# Fitting a nanobody to a bacterial YCII-related protein

The starting design was a 121-residue nanobody set against a bacterial YCII-related domain-containing protein. All structures and binding effects described here are model predictions, and experiments might show something different.

Target sequence: MSICIDFFYFMKNDPDKIREVVPAHIAYWKNNNFEKYIGGPFADRSGGLISFEAMGLADATAIIEKDPFIVHGLIAEKWIKEWMPEK

Starting nanobody: QVQLVESGGGMVQPGGSLRLSCAASGFTFKDYFFSWVRRAPGKGPEWVSVISRKLSITSYADSVEGRFTISRDNAKNTLYLQMNSLKPEDTALYYCARLHIDFWRAEIDYWGQGTQVTVSS

Here is the predicted structure of the unmutated complex.
Amino acid sequence: MSICIDFFYFMKNDPDKIREVVPAHIAYWKNNNFEKYIGGPFADRSGGLISFEAMGLADATAIIEKDPFIVHGLIAEKWIKEWMPEK
Amino acid sequence: QVQLVESGGGMVQPGGSLRLSCAASGFTFKDYFFSWVRRAPGKGPEWVSVISRKLSITSYADSVEGRFTISRDNAKNTLYLQMNSLKPEDTALYYCARLHIDFWRAEIDYWGQGTQVTVSS
Repeated sequence: MSICIDFFYFMKNDPDKIREVVPAHIAYWKNNNFEKYIGGPFADRSGGLISFEAMGLADATAIIEKDPFIVHGLIAEKWIKEWMPEK
Repeated sequence: QVQLVESGGGMVQPGGSLRLSCAASGFTFKDYFFSWVRRAPGKGPEWVSVISRKLSITSYADSVEGRFTISRDNAKNTLYLQMNSLKPEDTALYYCARLHIDFWRAEIDYWGQGTQVTVSS
């Protein structure tokens, strides 16, 4: 049973390190074929939103914790929520 | 003129190791991000790994994580891919790729010619 997850985050003020990690972040999400993935930065580049399906909140958290932004300590604030989108 | 020249490919038995090199010229190597991309027979390109300019920040496709290591030597203008525990499914033409980062997008702007890796009994 899969659930839809929203990962909403804001970056720390560390622009030089962020620039170094961006390609790894893009590669992680783009190339791992996460189900129904959609994501991108906010227009002001302060953070971003990533949505995908996972087998539960624990599964989603494990996936998110591997994000290079998190691995390299670049996230200031984040929220991980099950989302029930209307069609 | 930008050039990326891969080498170090060859034939190896399953479980074996190879080290690929990519010699770069015609640009300031240390200022760029790099990736390894591979193309298996009958398949489209598959991203393998990416490395940052500084801080040795790396990422790998799930299929190679734990077995492959990307590295760079800025003094020698050379990118490397150490490939251990090779499997038949790693058989492919391996390309060195220079990345252009635009906003939150990574694009390959130059490719090498590729070096063939063949893993078979």

Residues are numbered sequentially along each chain, not by an antibody scheme. The nanobody lay mainly along one target helix. Its CDR1 residue Phe33 covered target Glu20 and Pro23, CDR2 gathered around Glu20 and Ala24, and framework Trp47 rested on Ala27 and Asn31. From CDR3, Phe103 reached target Arg45, while Trp104 met Pro41 and Phe69.

Each variant carried mutations in the nanobody and was compared with the working design, the best one up to that point.

## The CDR2 face and the CDR3 tip

The first variant combined Ile57Val with Ser59Asp and underperformed in silico. Ile57 had touched target Glu20, Val21 and His72, and Ser59 had sat against Ala24. Shortening one side chain and placing a charge beside a methyl group may both have been costly, but the variant could not be placed reliably on the target, leaving the cause uncertain.

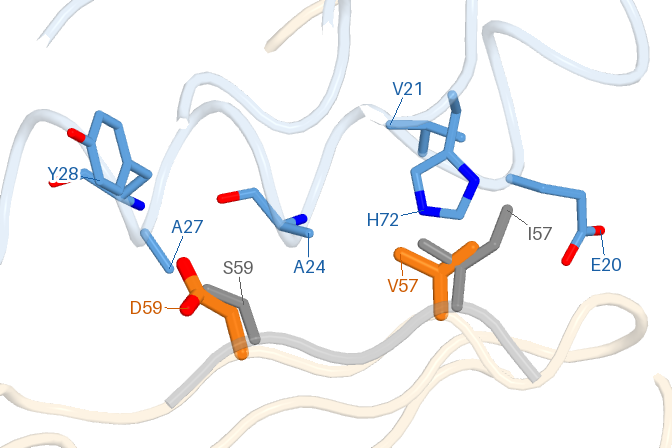
Ile57Val and Ser59Asp near target Glu20, Val21, Ala24 and His72, with old side chains in gray, new ones in orange and target residues in blue. Each close-up shows one of several predicted models, with close polar atoms joined by dashes; some don't hold up in repeat predictions, and the text doesn't count them.

Ser52Tyr with Phe103Asp was expected to reduce affinity sharply. Ser52 in CDR2 had only grazed target Glu20, while Phe103 had leaned on Arg45. Again, no dependable binding geometry emerged. Tyrosine may have been too bulky for the serine's place, though its effect could not be separated from that of the aspartate.

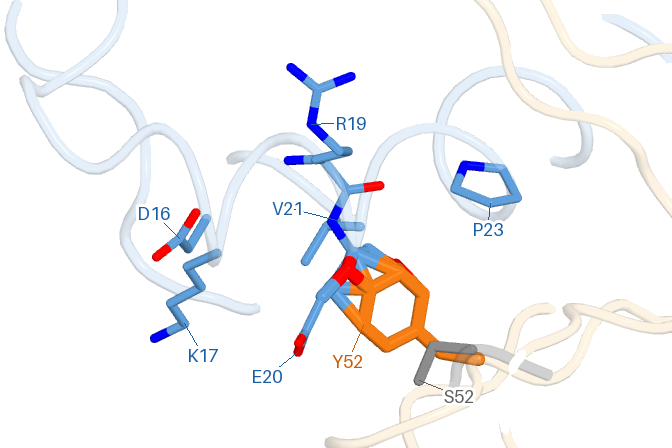
Ser52Tyr beside target Arg19, Glu20, Val21 and Pro23.

Phe103Gly with Trp104Leu came out ahead in the prediction, and both entered the working design. Glycine gave up most of the contact with target Arg45. Leucine kept Pro41, left Phe69, and picked up Arg45 along with the strand residues Met11 and Gly47. Elsewhere, nanobody Phe33 gained target Arg19, and Trp47 shifted its packing from Asn31 to Ile26 and Lys30. Removing two large rings may have let the loop settle more closely, with the credit belonging to the pair.

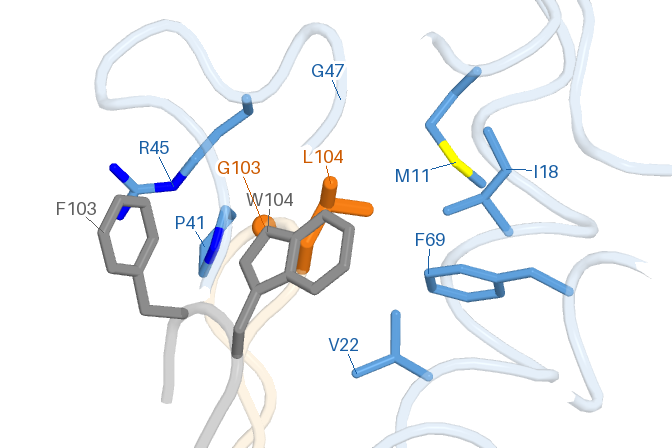
Phe103Gly and Trp104Leu among target Met11, Pro41, Arg45, Gly47 and Phe69.

Lys54Glu in CDR2 was predicted to be harmless, but offered no gain and was not kept. Lysine had packed against target Glu20 and hydrogen-bonded to it through the backbone, whereas glutamate hardly reached it. Nanobody Ala61 gained a contact with target Asn31. Tolerance of this charge reversal suggested that the lysine's positive charge contributed little.

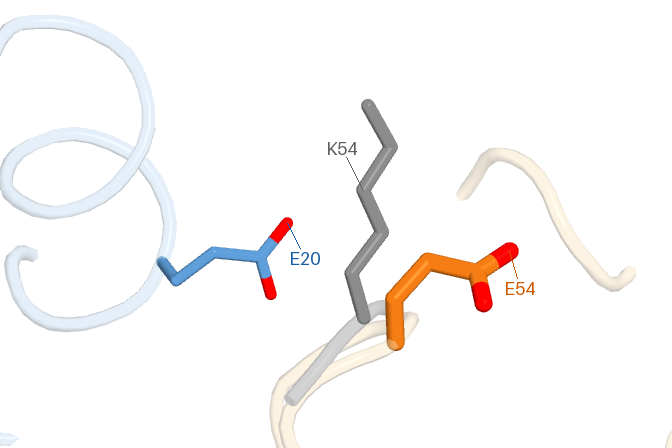
Lys54Glu next to target Glu20.

The Leu104Gln variant was expected to be a weaker binder. Glutamine retained target Met11 and Pro41, reached Phe69 and hydrogen-bonded to the backbone of Arg45. However, leucine's packing against Arg45 and Gly47 disappeared, as did that of nanobody Ala106 against target Ile26. The new bond apparently did not make up for the altered fit.

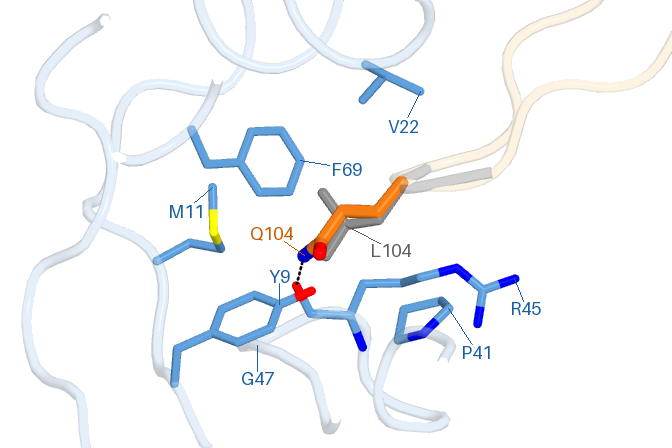
Leu104Gln with target Met11, Pro41, Arg45, Gly47 and Phe69.

## Along the target helix

Ile57Tyr came out behind in the prediction. The ring kept isoleucine's contacts with target Glu20, Val21 and His72 and added Ala24, and CDR3 gained contacts too. Yet nanobody Trp47 lost target Ile26 and Lys30, and Ser52 lost Glu20. The larger side chain may have made room for itself at its neighbors' expense.

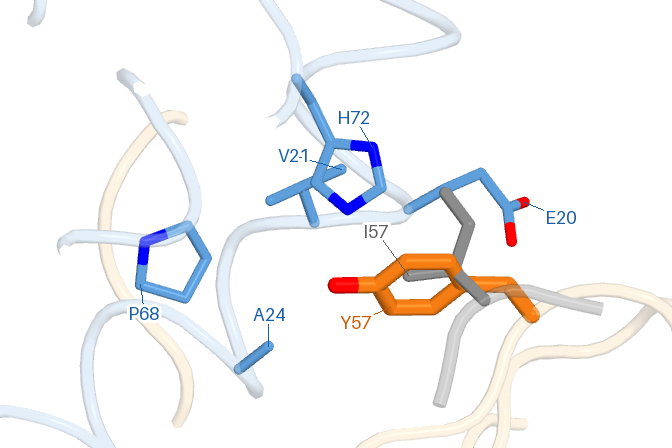
Ile57Tyr near target Glu20, Val21, Ala24 and His72.

Phe33His left predicted affinity about unchanged and was not adopted. Phenylalanine had covered target Arg19, Glu20 and Pro23. Histidine kept Pro23 and hydrogen-bonded to the backbone of Arg19, while the backbone of nanobody Leu55 gained a bond to Glu20. Polar contacts seemed to balance the lost packing.

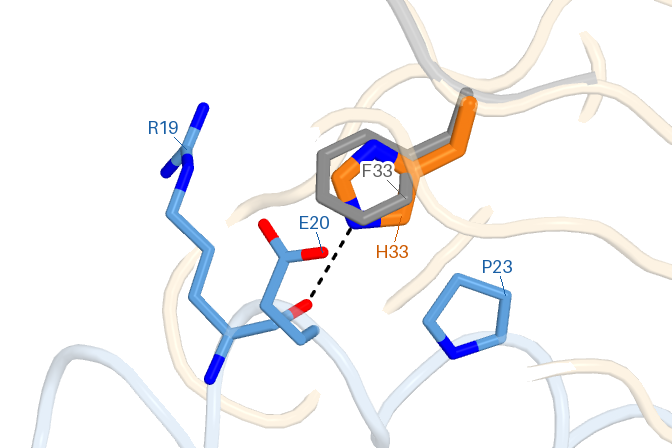
Phe33His beside target Arg19, Glu20 and Pro23.

Ser59Phe was expected to enhance affinity and joined the working design. Serine had reached only target Ala24, but the phenyl ring spread across Ala24, Ala27 and Tyr28. Alanines on successive helical turns leave a shallow nonpolar surface that a ring can cover. That coverage probably outweighed the loss of nanobody Val50's contact with Ala24.

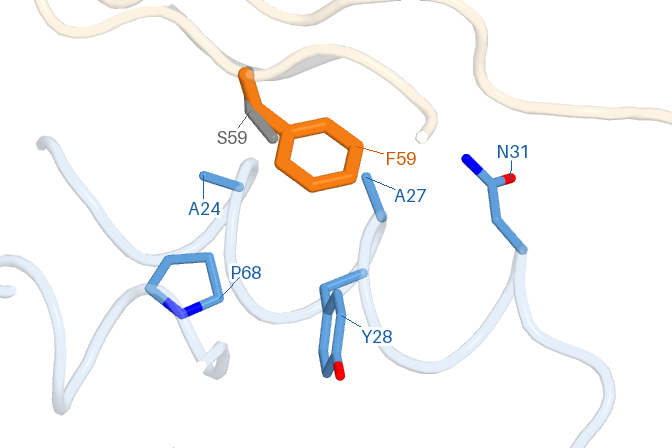
Ser59Phe with target Ala24, Ala27 and Tyr28.

## Around the target's Arg19, Glu20 and Arg45

Together, Lys54Ile and Leu104Gln were predicted to be harmful. Ile54 preserved the backbone hydrogen bond to target Glu20 but not lysine's packing. Gln104 touched Val22 and Pro41 and again bonded to the backbone of Arg45, giving up packing against Met11, Arg45 and Gly47. Since glutamine had already underperformed alone, it was the likelier cause.

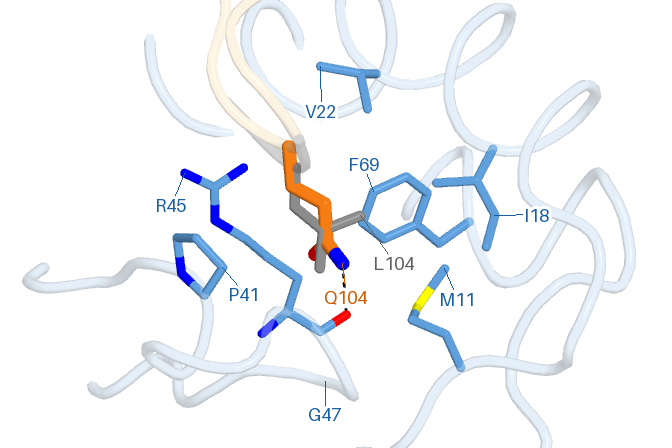
Leu104Gln among target Met11, Val22, Pro41, Arg45 and Gly47.

Phe33Ser with Arg53Ser outperformed the working design in silico, and both were carried forward. Arg53 in CDR2 had formed a salt bridge with target Glu20, but had also sat close to the positively charged Arg19. Ser53 avoided that repulsion and held Glu20 through side-chain and backbone hydrogen bonds.

Ser33 only brushed target Pro23, surrendering the ring's packing. Meanwhile, the backbone of nanobody Ile101 bonded to Arg19, Val50 regained Ala24, and Phe59 reached Pro68. Relief of repulsion and crowding could explain the gain, although neither mutation was tested alone.

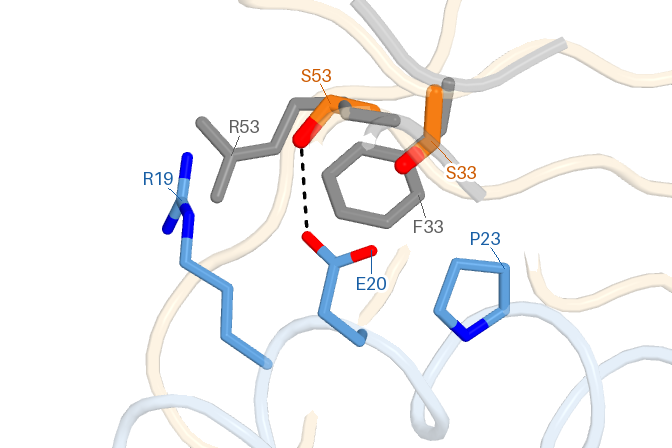
Phe33Ser and Arg53Ser near target Arg19, Glu20 and Pro23.

Ser33Phe paired with Arg105Tyr was expected to weaken binding. In CDR3, tyrosine kept arginine's contact with target Pro41 and replaced a like-charge encounter with Arg45 by packing, which looked favorable. The restored Phe33 covered Arg19, Glu20 and Pro23 again, but nanobody Ile101 lost its bond to Arg19 and its contact with Val22, and Val50 lost Ala24. The ring at 33 may have displaced useful contacts, though the tyrosine could also have been responsible.

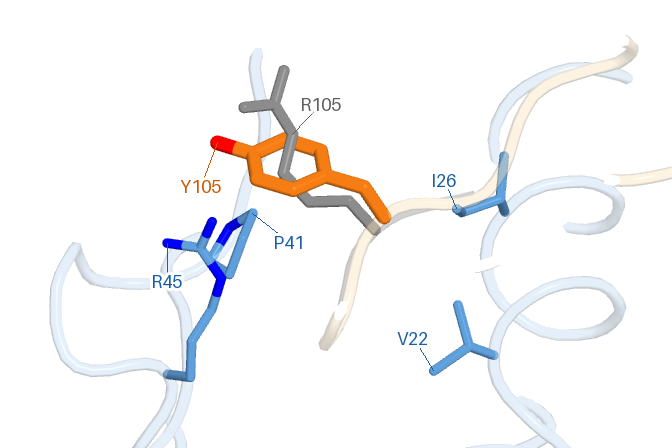
Arg105Tyr beside target Pro41 and Arg45.

The variant carrying Gly103Val and Leu104Tyr underperformed in silico. Valine rested on target Arg45, which glycine had scarcely touched. Tyrosine kept all of leucine's partners, added Ile18 and hydrogen-bonded to the backbone of Arg45. However, nanobody Asp102 lost its salt bridge to Arg45, suggesting that the bulkier tip disturbed a valuable charge pair.

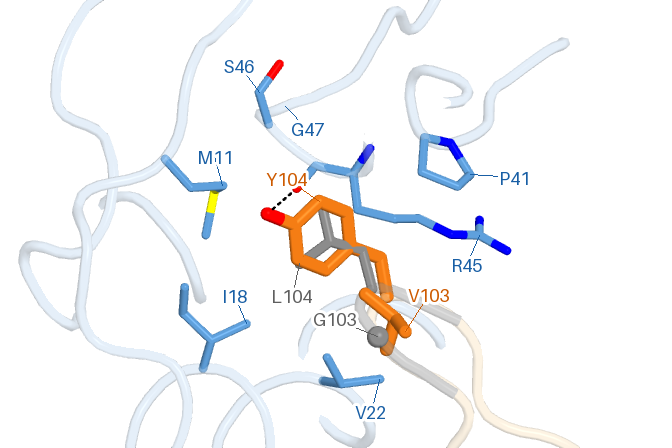
Gly103Val and Leu104Tyr with target Met11, Ile18, Pro41, Arg45 and Gly47.

## Nonpolar side chains in CDR2 and CDR3

Leu55Tyr with Phe59Tyr came out about level in the prediction, so the working design stood. Tyr55 reproduced leucine's packing and backbone hydrogen bond with target Glu20. Tyr59 still covered Ala24, Ala27 and Tyr28 but no longer Pro68, and nanobody Ile101 lost its bond to Arg19. Either aromatic ring seemed adequate for this stretch of helix.

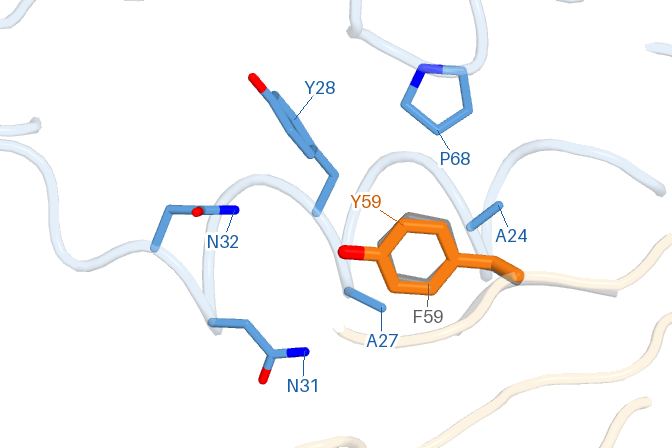
Phe59Tyr near target Ala24, Ala27, Tyr28 and Pro68.

Leu104Asn was predicted to be roughly neutral and was not retained. Asparagine kept target Met11 and Arg45, exchanged Pro41 for Phe69 and hydrogen-bonded to the backbone of Gly47. Elsewhere, packing shifted, and nanobody Ser53 and Ile101 lost backbone hydrogen bonds. Asparagine resembles leucine in length and branching, which may explain why it was tolerated where the longer glutamine was not.

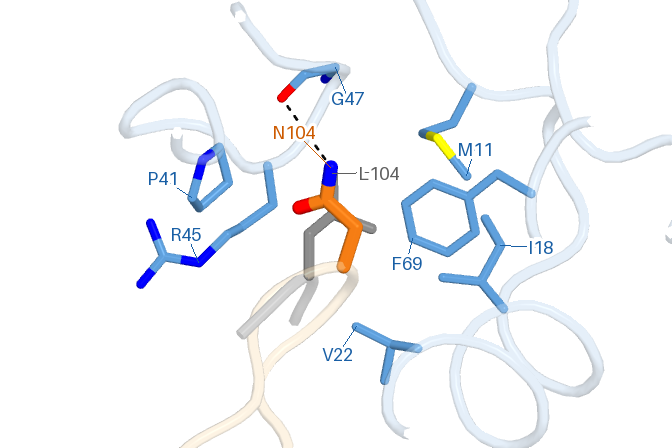
Leu104Asn among target Met11, Pro41, Arg45, Gly47 and Phe69.

With Leu104Ser, affinity was expected to fall. Serine lost target Met11 and Gly47 and made only glancing contact with Val22, Pro41 and Arg45. Although the backbone of nanobody Asp102 gained a hydrogen bond to Arg45, serine was probably too small to fill the space leucine had occupied.

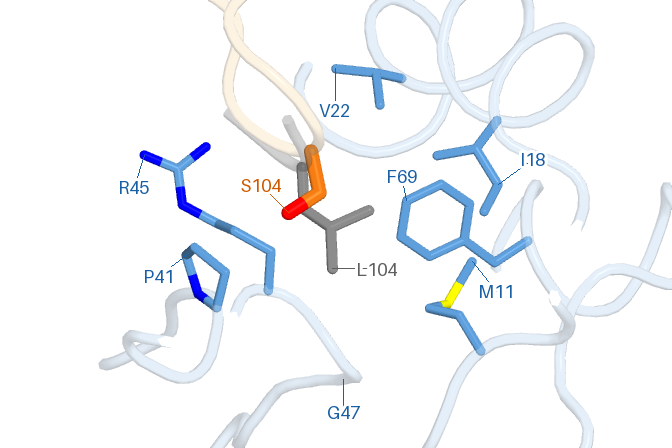
Leu104Ser with target Met11, Val22, Pro41, Arg45 and Gly47.

Leu99Val with Ile101Leu, both in CDR3, made little difference in silico, and neither was kept. Position 99 still met target Pro23, and position 101 still covered Arg19, Val22 and Pro23, though without its backbone hydrogen bond. These sites appeared to accept modest changes in aliphatic shape.

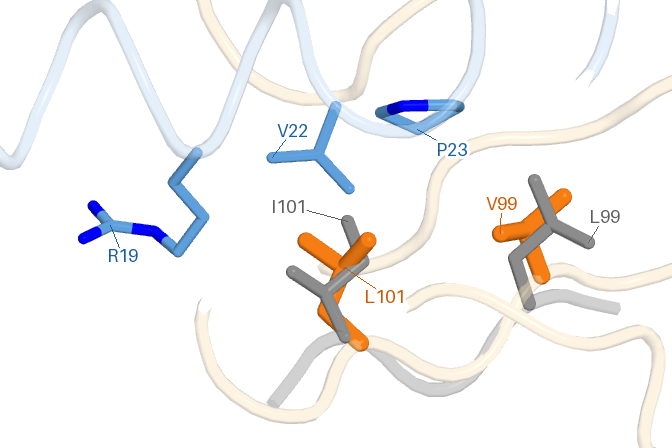
Leu99Val and Ile101Leu beside target Arg19, Val22 and Pro23.

## The whole interface

The best design carried Phe33Ser, Arg53Ser, Ser59Phe, Phe103Gly and Trp104Leu. It was expected to be a far stronger binder than the starting nanobody, and its interface was modelled with confidence.

Final nanobody: QVQLVESGGGMVQPGGSLRLSCAASGFTFKDYSFSWVRRAPGKGPEWVSVISSKLSITFYADSVEGRFTISRDNAKNTLYLQMNSLKPEDTALYYCARLHIDGLRAEIDYWGQGTQVTVSS

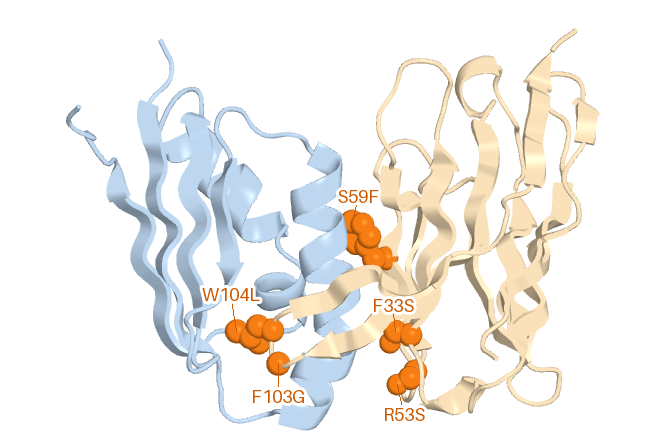
The final complex, with the target in pale blue, the nanobody in pale orange and the side chains that differ from the start as orange spheres.

Along the target helix, the predictions favored an aromatic ring at nanobody position 59, covering target Ala24, Ala27 and Tyr28. The nanobody's Trp47, Val50, Leu99 and Ile101 supplied further nonpolar packing. Target Glu20 was held by hydrogen bonds from Ser52, Ser53 and the CDR2 backbone, with no apparent need for a positive partner. Serines at 33 and 53 were preferred as a pair over phenylalanine and an arginine close to target Arg19.

At the target patch formed by Met11, Pro41, Arg45 and Gly47, the predictions favored a compact CDR3 tip: glycine at 103, a leucine-shaped side chain at 104, where asparagine also served, and Asp102 free to pair with Arg45. They argued against glutamine or serine at 104, tyrosine at 57, and bulky residues at 103 and 104 together. Tyr52 with Asp103, and Val57 with Asp59, were also disfavored, though only tested as pairs. Across the interface, added contacts were not enough for a predicted gain, so a new side chain was best judged together with what its neighbors kept or lost.